Antibody variants against a VbhA antitoxin domain

The target, an antitoxin VbhA domain-containing protein from Alphaproteobacteria: MTGRQRRKEVFEAARDKAEALGLKFEDDDTYLSAVERWVDGEISAAELRAEYQRLIEEREKERRIQRFVRHCLRSDA

The starting antibody Fv: VH: QVQLQESGPGLVKPSETLSLTCTVSGFDISTAVLHWVRQAPGKGLEWLGVIGVGGSPRYNTPFTSRLTISVDTSKNQFSLKLSSVTAADTAVYYCARSRYFVFDHWGQGTLVTVSS VL: EIVLTQSPDFQSVTPKEKVTITCRASQSIGSDLHWYQQKPDQSPKLLIKHASTLQSGIPSRFSGSGSGTDFTLTINSLEAEDAATYYCQQYDSELPTFGQGTKLEIK

Predicted structure:
């Protein structure tokens, strides 16, 4: 078993476990490209983790904005 | 809108170098995984090679001595050079993007004919 | 190198019928098997990814199944526009490969 095959199996097992627990499969384009590059050995595990952290941070920013907008609309009501 | 478009000469003489460029838009080339695939007239699809920006290209085994794939992020382009061509290299050449091991977008293809 | 063998090479089919195309891998590839449609003078178009996931925008009459070495593309109620060549593709190994293609024609 090659290192590439091992990394691919590790990712797919983690994805399958998350989906079995009811978590959404990650489909962000940049993240999926990073996963492919990590499997191929072009970027490190740390670089892949950094990309996922960036994605989480952007989503949290967006959630805060949406909560603020909903608050403002309710106040107008 | 994701787009890929091949360009280059349609006619190449035997023993010379086939040179093609793929121009991309609608996605960040610096994070992408990009491929060349060809199809001889009336034949199936043949994978040639792959590159990610900052990584080393990887080539299909029969092409390792003749094929060079490179990327120019400032122009949103990646390129193919195939040296010492023969009539067997006559094909439609496609560029394509992969995401999680699937070719989800393809260029329109460009026919290259190798003839005297 | 993982060899993908499609069956049949060619099939002449009647509209509204169910069509199945198979793809067999020379070794297990899990679910890393994808299907493309190619009409004359056009580039390939992704239909099914990861054995069974329908690509966005593809009609629901297309479906895929299988895992390991044996995979099937099904067209449930063929339409005239489905006349094309169909390819399976894997990328479980470092060298992505394609099946030899299956050409469907309308009777």
């Amino acid at each position: 078993m090659t290192g590439r095959q091992r990394r691919k199996e590790v990712f797919e097992a983690a994805r399958d476990k998350a989906e079995a627990l009811g978590l959404k499969f990650e489909d962000d384009d940049t993240y999926l490209s990073a996963v492919e590059r990590w499997v191929d050995g072009e970027i490190s595990a740390a670089e892949l983790r950094a990309e996922y952290q960036r994605l989480i941070e952007e989503r949290e920013k967006e959630r805060r904005i949406q909560r603020f907008v909903r608050h403002c609309l309710r106040s107008d009501a | 809108q994701v787009q890929l478009q091949e360009s280059g000469p349609g006619l190449v003489k035997p023993s010379e170098t086939l040179s093609l460029t793929c121009t991309v838009s609608g996605f960040d080339i610096s994070t992408a995984v990009l491929h060349w695939v060809r199809q001889a007239p009336g034949k199936g699809l043949e994978w040639l090679g792959v590159i990610g920006v900052g990584g080393s290209p990887r080539y299909n085994t029969p092409f390792t001595s003749r094929l060079t794939i490179s990327v120019d992020t400032s122009k949103n382009q990646f390129s193919l050079k195939l040296s010492s061509v023969t009539a067997a290299d006559t094909a439609v050449y496609y560029c394509a993007r992969s995401r999680y091991f699937v070719f989800d977008h393809w260029g329109q293809g460009t026919l290259v004919t190798v003839s005297s | 190198e993982i060899v993908l063998t499609q069956s049949p090479d060619f099939q002449s089919v009647t509209p509204k019928e169910k069509v199945t195309i198979t793809c067999r891998a020379s070794q297990s590839i899990g679910s890393d098997l994808h299907w493309y449609q190619q009409k004359p003078d056009q580039s390939p178009k992704l239909l099914i990814k990861h054995a069974s996931t329908l690509q966005s925008g593809i009609p629901s009459r297309f479906s895929g199944s299988g895992s390991g070495t044996d995979f099937t593309l099904t067209i449930n109620s063929l339409e005239a526009e489905d006349a094309a060549t169909y390819y399976c593709q894997q990328y479980d190994s470092e060298l992505p490969t394609f099946g030899q293609g299956t050409k469907l024609e309308i009777k």

The site is mostly helical, with hydrophobic Phe11, Leu32, Val35 and Val39 among charged residues such as Arg4, Lys8, Glu12, Asp29, Glu36, Arg37 and Asp40. Target residues have no prefix, while H: and L: mark the antibody's heavy and light chains, each numbered sequentially. Every structure and outcome here is computed, and no binding has been measured.

What does H:R58Y do in CDR-H2, where the arginine forms a salt bridge with Asp40? The variant is predicted to bind far more weakly than the start, and cannot be placed reliably on the target. Tyrosine has no positive charge to offer Asp40, which probably explains the loss.

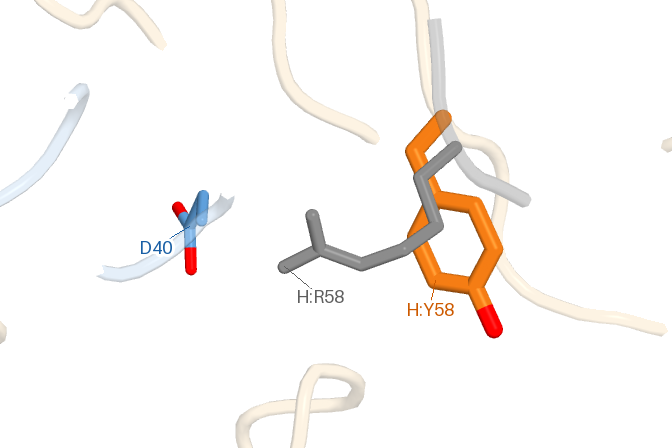
H:R58Y beside Asp40, with the old side chain gray, the new one orange and the target blue. Only one of the repeated predictions is pictured each time, with dashes for its possible hydrogen bonds; some don't hold up in repeat predictions, and the text doesn't count them.

What if H:R97Y replaces a CDR-H3 arginine that grazes Asp29, while L:D32W replaces the CDR-L1 aspartate paired with Lys8? The calculation disfavors the pair and gives no dependable pose. Each edit removes a charge that complements the target, so either could be responsible.

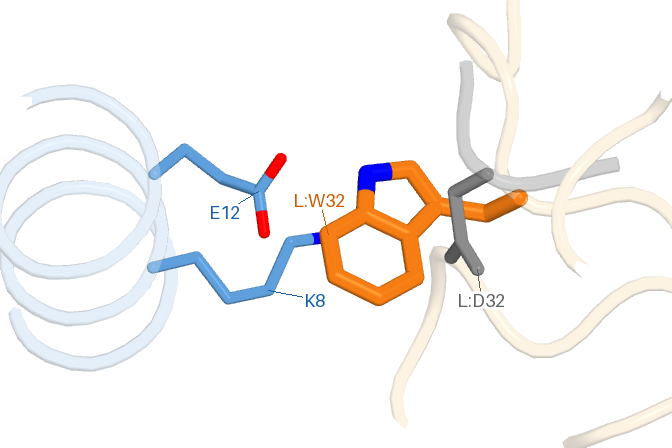
L:D32W with target Lys8 and Glu12.

How do H:V33H, H:H35R and H:Y100K fare together? In CDR-H1, H:Val33 rests against Glu36 and Arg37, and H:His35 brushes Glu36. In CDR-H3, H:Tyr100 lies against Phe11, Glu12, Leu32 and Val35 and hydrogen-bonds to Glu12, Arg15 and, through the backbone, Glu36. Predicted binding is much weaker, with no trustworthy pose. Lysine seems a poor substitute for a ring among hydrophobic residues, though its effect is not isolated.

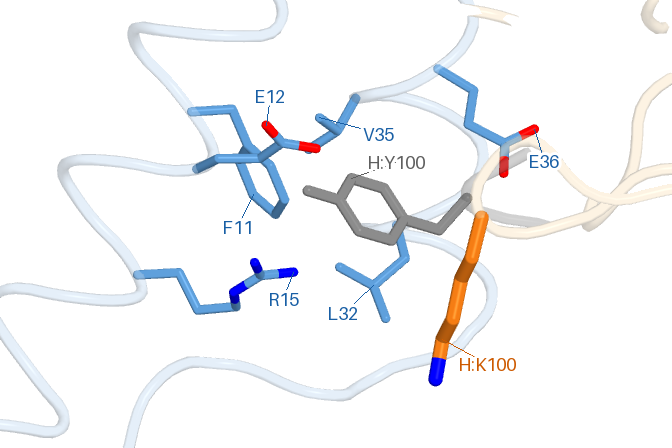
H:Y100K amid target Phe11, Glu12, Leu32 and Val35.

What follows when H:R58H and L:D32Q change the salt-bridge partners of Asp40 and Lys8? The variant is strongly disfavored, and its placement is uncertain. Histidine and glutamine can form hydrogen bonds, but these largely neutral groups probably cannot stand in for the two charges.

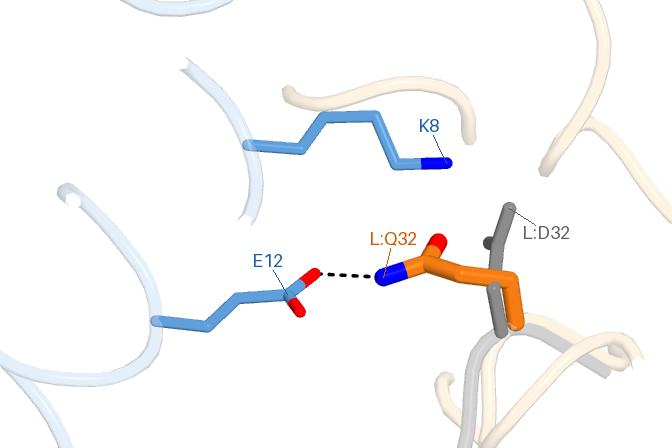
L:D32Q near target Lys8 and Glu12.

What about H:Y100M, H:F101Y and L:S93L? Next to the tyrosine on the Phe11 patch, H:Phe101 contacts Lys8, Glu36 and Val39 and makes a backbone hydrogen bond to Glu36. L:Ser93 in CDR-L3 makes one to Arg4. The combination is predicted to bind far more weakly and yields no reliable complex. Losing one ring or adding a hydroxyl to the other may spoil the fit, and the leucine may also contribute.

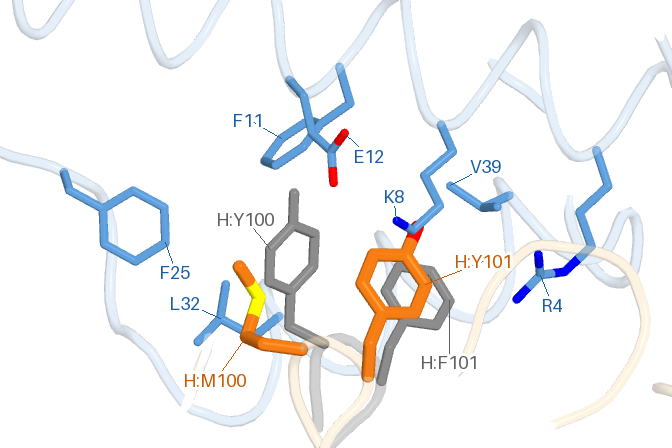
H:Y100M and H:F101Y laid onto the earlier pose, near target Lys8, Phe11, Leu32 and Val39.

Does H:R97K matter, given that the arginine only grazes Asp29? This variant is predicted to bind more tightly and becomes the running best. The lysine forms a salt bridge with Asp29, perhaps because its shorter side chain positions the charge better. H:Arg99 also gains a hydrogen bond to the Asp27 backbone and H:Phe101 reaches Asp40, although H:Asp104 now sits near the like charge of Asp29.

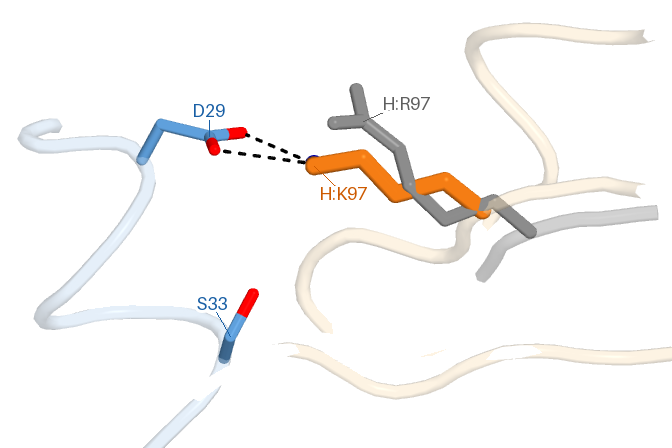
H:R97K with target Asp29 and Ser33.

With H:Lys97 in place, what do H:F27N, H:S98Y and L:D92Q do? H:Phe27 skims Asp29, H:Ser98 hydrogen-bonds to Glu36, and L:Asp92 has a salt bridge to Lys8 and a backbone hydrogen bond to Arg4. The calculation strongly disfavors the set. H:Asn27 makes no lasting contact, H:Tyr98 leans on Glu36 without the hydrogen bond, and L:Gln92 hydrogen-bonds to Lys8 and Glu12. The H:Val33 contacts and the H:Lys97 bridge disappear, suggesting that the bulky tyrosine may shift the heavy chain.

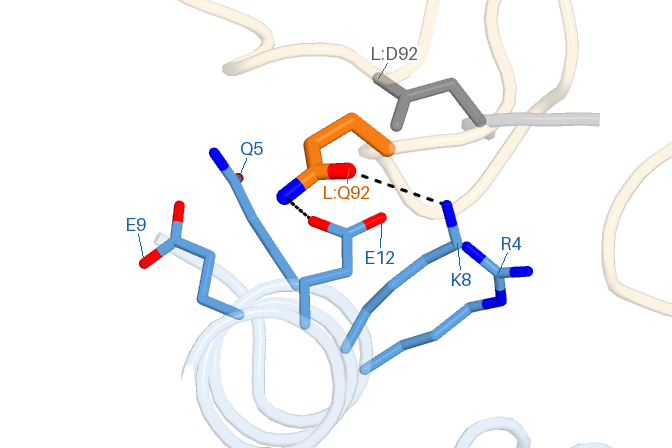
L:D92Q with target Arg4, Lys8 and Glu12.

What comes of H:T31Q and L:S93R, where the threonine rests on Thr30 and the serine has its backbone bond to Arg4? Binding is predicted to be weaker. H:Gln31 only brushes Thr30, Ser33, Arg37 and Glu51, while L:Arg93 keeps the backbone bond. Looser packing or extra positive charge near Arg4 could be the cost.

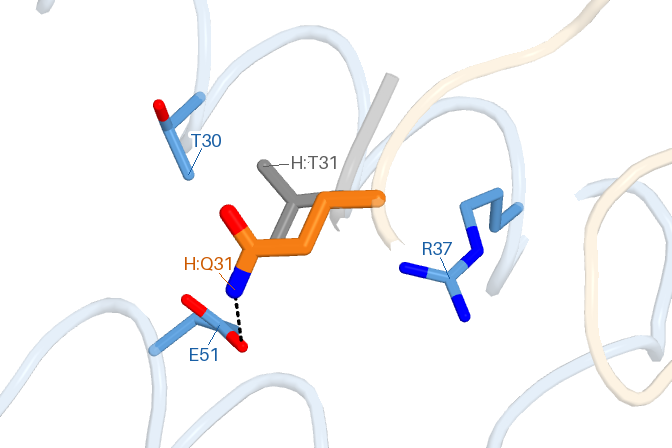
H:T31Q with target Thr30, Arg37 and Glu51.

How does the design respond to H:G55D, H:S98T and H:Y100V? The CDR-H2 glycine lightly touches Arg37 and Glu42, the serine bonds to Glu36, and the tyrosine covers Phe11, Glu12 and Val35. The variant is heavily disfavored, with no credible pose. Valine lacks the tyrosine's reach and hydroxyl, a plausible cause, though an added acid near Glu42 might also hurt.

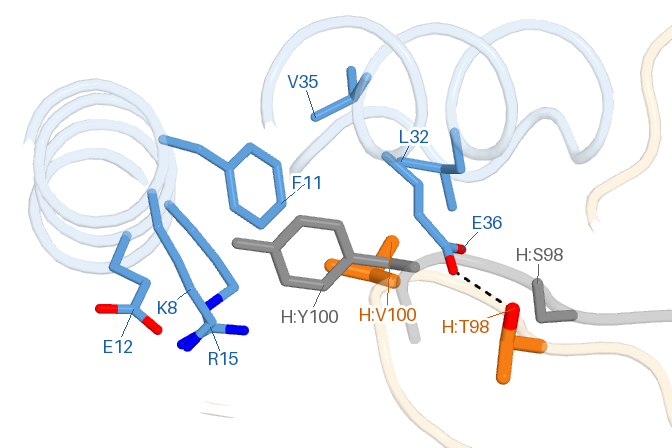
H:Y100V and H:S98T near target Phe11, Glu12, Val35 and Glu36.

And H:V33G, H:G52W and H:Y100D? These change the valine against Glu36 and Arg37, a glycine at the edge of Arg37 and Glu42, and the same tyrosine. Predicted binding falls sharply, and the pose is unresolved. Two packing side chains are lost while a very large one arrives, so several causes are possible.

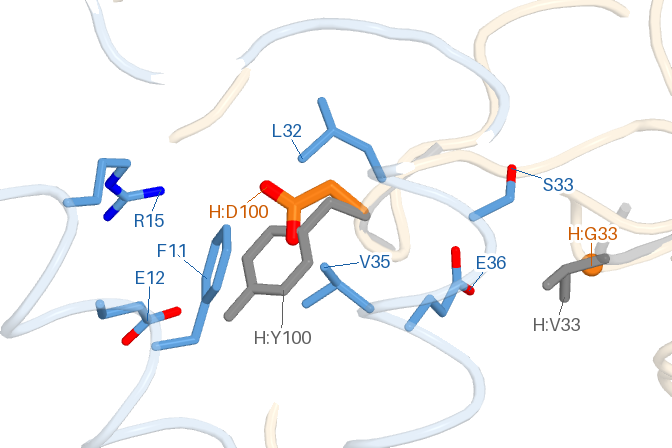
H:Y100D and H:V33G laid onto the earlier pose, with target Phe11, Glu12, Ser33 and Glu36.

What is the effect of H:F27Y, H:F101L and H:D104Y? H:Phe27 and H:Asp104 lie near Asp29, while H:Phe101 spans Lys8, Glu36, Val39 and Asp40. The variant is predicted to bind far more weakly, and its contacts cannot be read reliably. Any relief from removing the acid near Asp29 appears to be outweighed, possibly by the loss of the H:Phe101 ring.

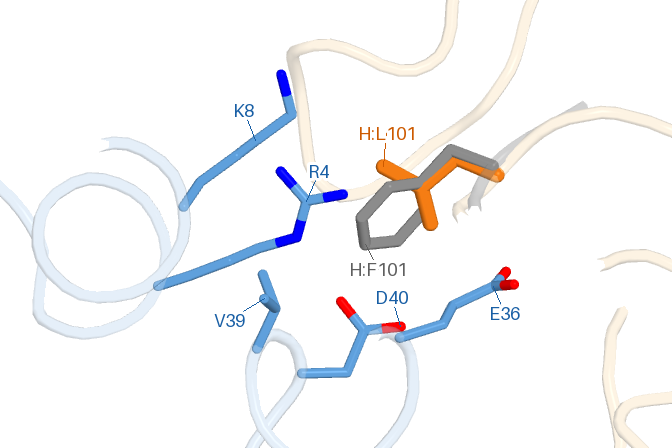
H:F101L laid onto the earlier pose, with target Lys8, Glu36, Val39 and Asp40.

What happens with H:S30I and H:R99T? The serine makes a backbone hydrogen bond to Arg37, and the arginine lies along Asp27, Asp29 and Leu32, bonding to the Asp27 backbone. The calculation favors the pair, and both edits join the running best. H:Ile30 keeps the backbone bond, H:Thr99 still meets Asp29 and Leu32, and H:Ser98 gains a backbone bond to Ser33, although the H:Lys97 salt bridge is lost. The compact threonine may let CDR-H3 settle against the helix, but neither edit is tested alone.

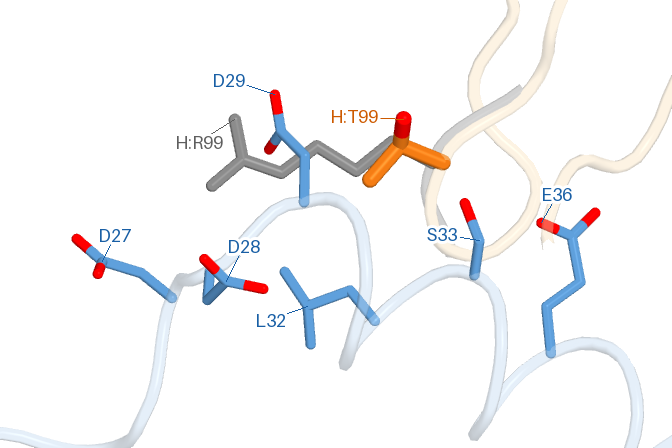
H:R99T with target Asp27, Asp29, Leu32 and Ser33.

What if H:T99F then puts a ring where the threonine meets Asp29 and Leu32? The edit is strongly disfavored and leaves no dependable pose. Since both threonine and flexible arginine can be accommodated here, the likely trouble is rigid, nonpolar bulk beside Asp29.

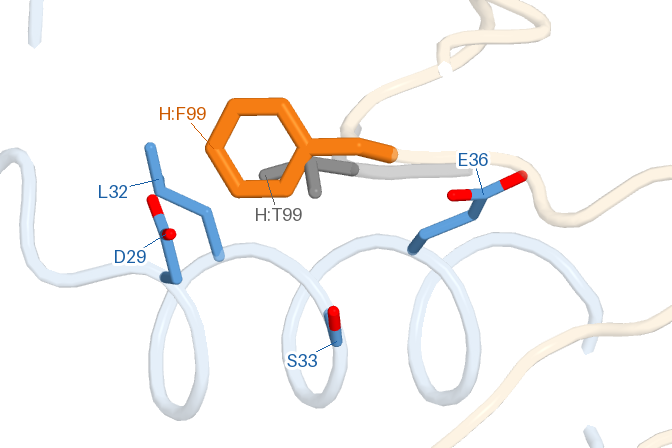
H:T99F beside target Asp29 and Leu32.

How do H:I30S, H:G52V and H:V102A compare with the running best? The isoleucine has its backbone bond to Arg37, the glycine hardly reaches Arg37 and Glu42, and the valine has no stable target contact. The variant is predicted to bind more tightly, so all three edits are carried forward. H:Val52 now sits against Arg37 and Glu42. The restored H:Ser30 only grazes Arg37, which gains a backbone bond from H:Thr31 and loses one from H:Val53. The new packing may explain the gain, though H:Ala102, still without stable contact, could act indirectly.

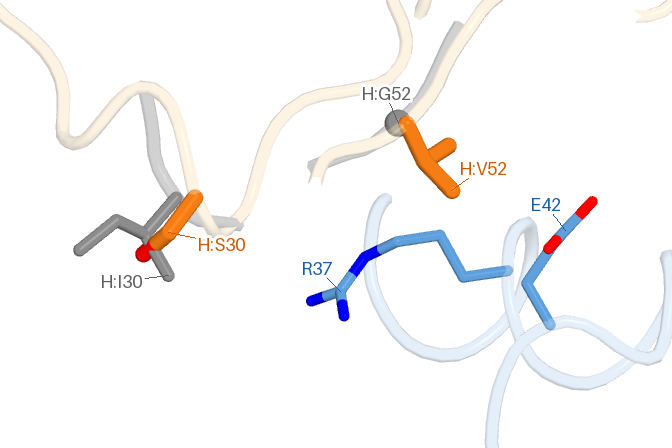
H:G52V and H:I30S with target Arg37 and Glu42.

What does H:F101G do to a position whose ring lies against Lys8, Glu36 and Val39? Much weaker binding is predicted, with no reliable placement. This single edit shows that the phenylalanine matters to the prediction, probably through its packing, although glycine may also loosen the loop.

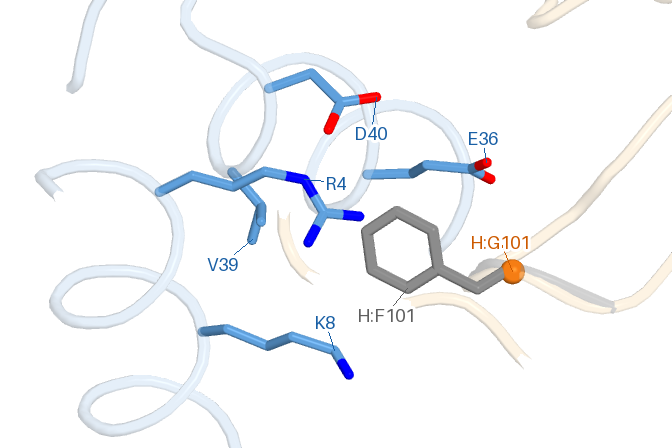
H:F101G laid onto the earlier pose, near target Lys8, Glu36 and Val39.

What about L:D92S, at the aspartate that pairs with Lys8 and bonds through the backbone to Arg4? Predicted binding is essentially unchanged, and the running best keeps its aspartate. Serine retains the Arg4 bond but loses the salt bridge, which may be dispensable because L:Asp32 also pairs with Lys8.

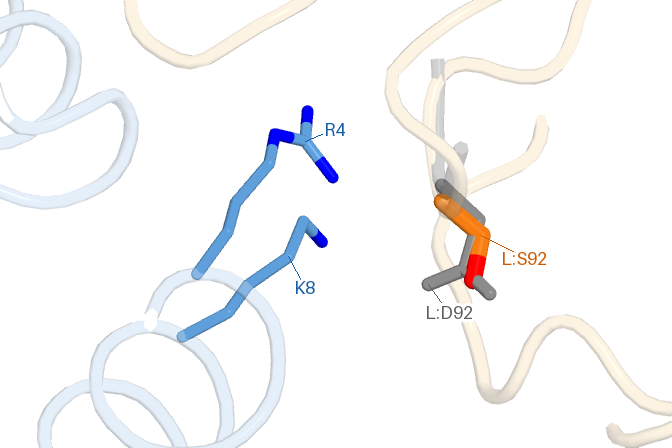
L:D92S with target Arg4 and Lys8.

How do H:G55H and H:Y100A fare, when the glycine skims Glu42 and the tyrosine covers Phe11, Glu12, Val35 and Glu36? The calculation disfavors them by a wide margin. H:His55 contacts Glu42 and hydrogen-bonds to its backbone. H:Ala100 keeps the backbone bond to Glu36 but packs only against Leu32, suggesting that the backbone bond cannot make up for the missing side chain.

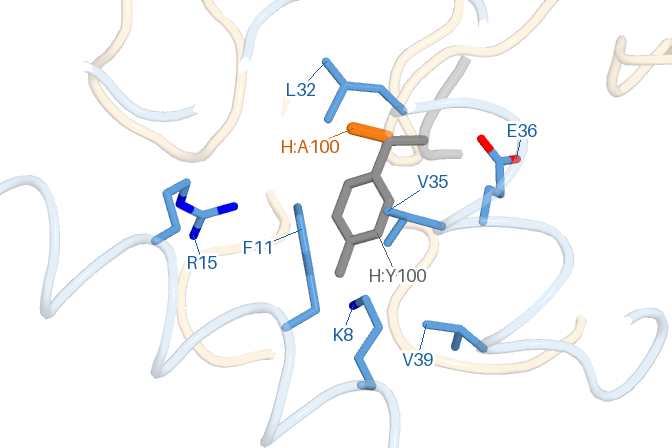
H:Y100A with target Phe11, Leu32, Val35 and Glu36.

What does H:Y100D do alone, replacing that ring and its hydrogen bond to Glu12? The variant is predicted to bind far more weakly and has no convincing pose. Aspartate probably leaves the hydrophobic patch uncovered while bringing a negative charge near Glu12 and Glu36.

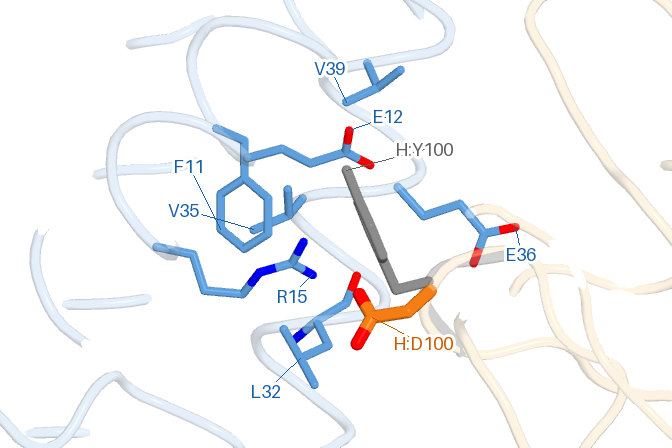
H:Y100D laid onto the earlier pose, amid target Phe11, Glu12, Val35 and Glu36.

The best design overall carries H:G52V, H:R97K, H:R99T and H:V102A, and is predicted to bind far more tightly than the start, with a confidently modelled interface: VH: QVQLQESGPGLVKPSETLSLTCTVSGFDISTAVLHWVRQAPGKGLEWLGVIVVGGSPRYNTPFTSRLTISVDTSKNQFSLKLSSVTAADTAVYYCAKSTYFAFDHWGQGTLVTVSS VL: EIVLTQSPDFQSVTPKEKVTITCRASQSIGSDLHWYQQKPDQSPKLLIKHASTLQSGIPSRFSGSGSGTDFTLTINSLEAEDAATYYCQQYDSELPTFGQGTKLEIK

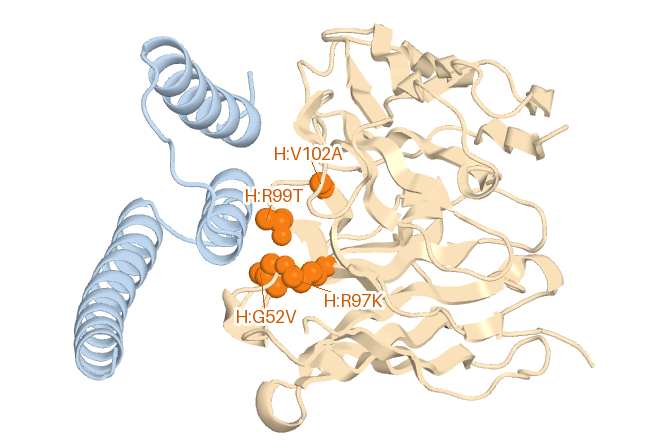
The final complex, with the target pale blue, the binder pale orange and the side chains that differ from the start as orange spheres.

What, then, does this target want from a binder? The predictions favor an aromatic pair in CDR-H3, with H:Tyr100 over Phe11 and Val35 and bonded to Glu12, and H:Phe101 against Lys8 and Val39. Both make backbone hydrogen bonds to Glu36, which the small, polar H:Ser98 also engages. Around this core, the predictions favor complementary charges: H:Arg58 for Asp40 and, on the evidence of combined edits only, L:Asp32 for Lys8. CDR-L3 holds Arg4 mainly through backbone bonds, and serine serves about as well as L:Asp92.

The calculation also prefers H:Lys97 to arginine, although its salt bridge does not persist. Compact H:Thr99 and H:Val52 belong to favored combinations, packing against Asp29 and Leu32 and against Arg37 and Glu42, respectively. The predictions argue against stripping away either central ring, putting an acid in place of H:Tyr100, removing the charge facing Asp40, or replacing H:Thr99 with a bulky ring.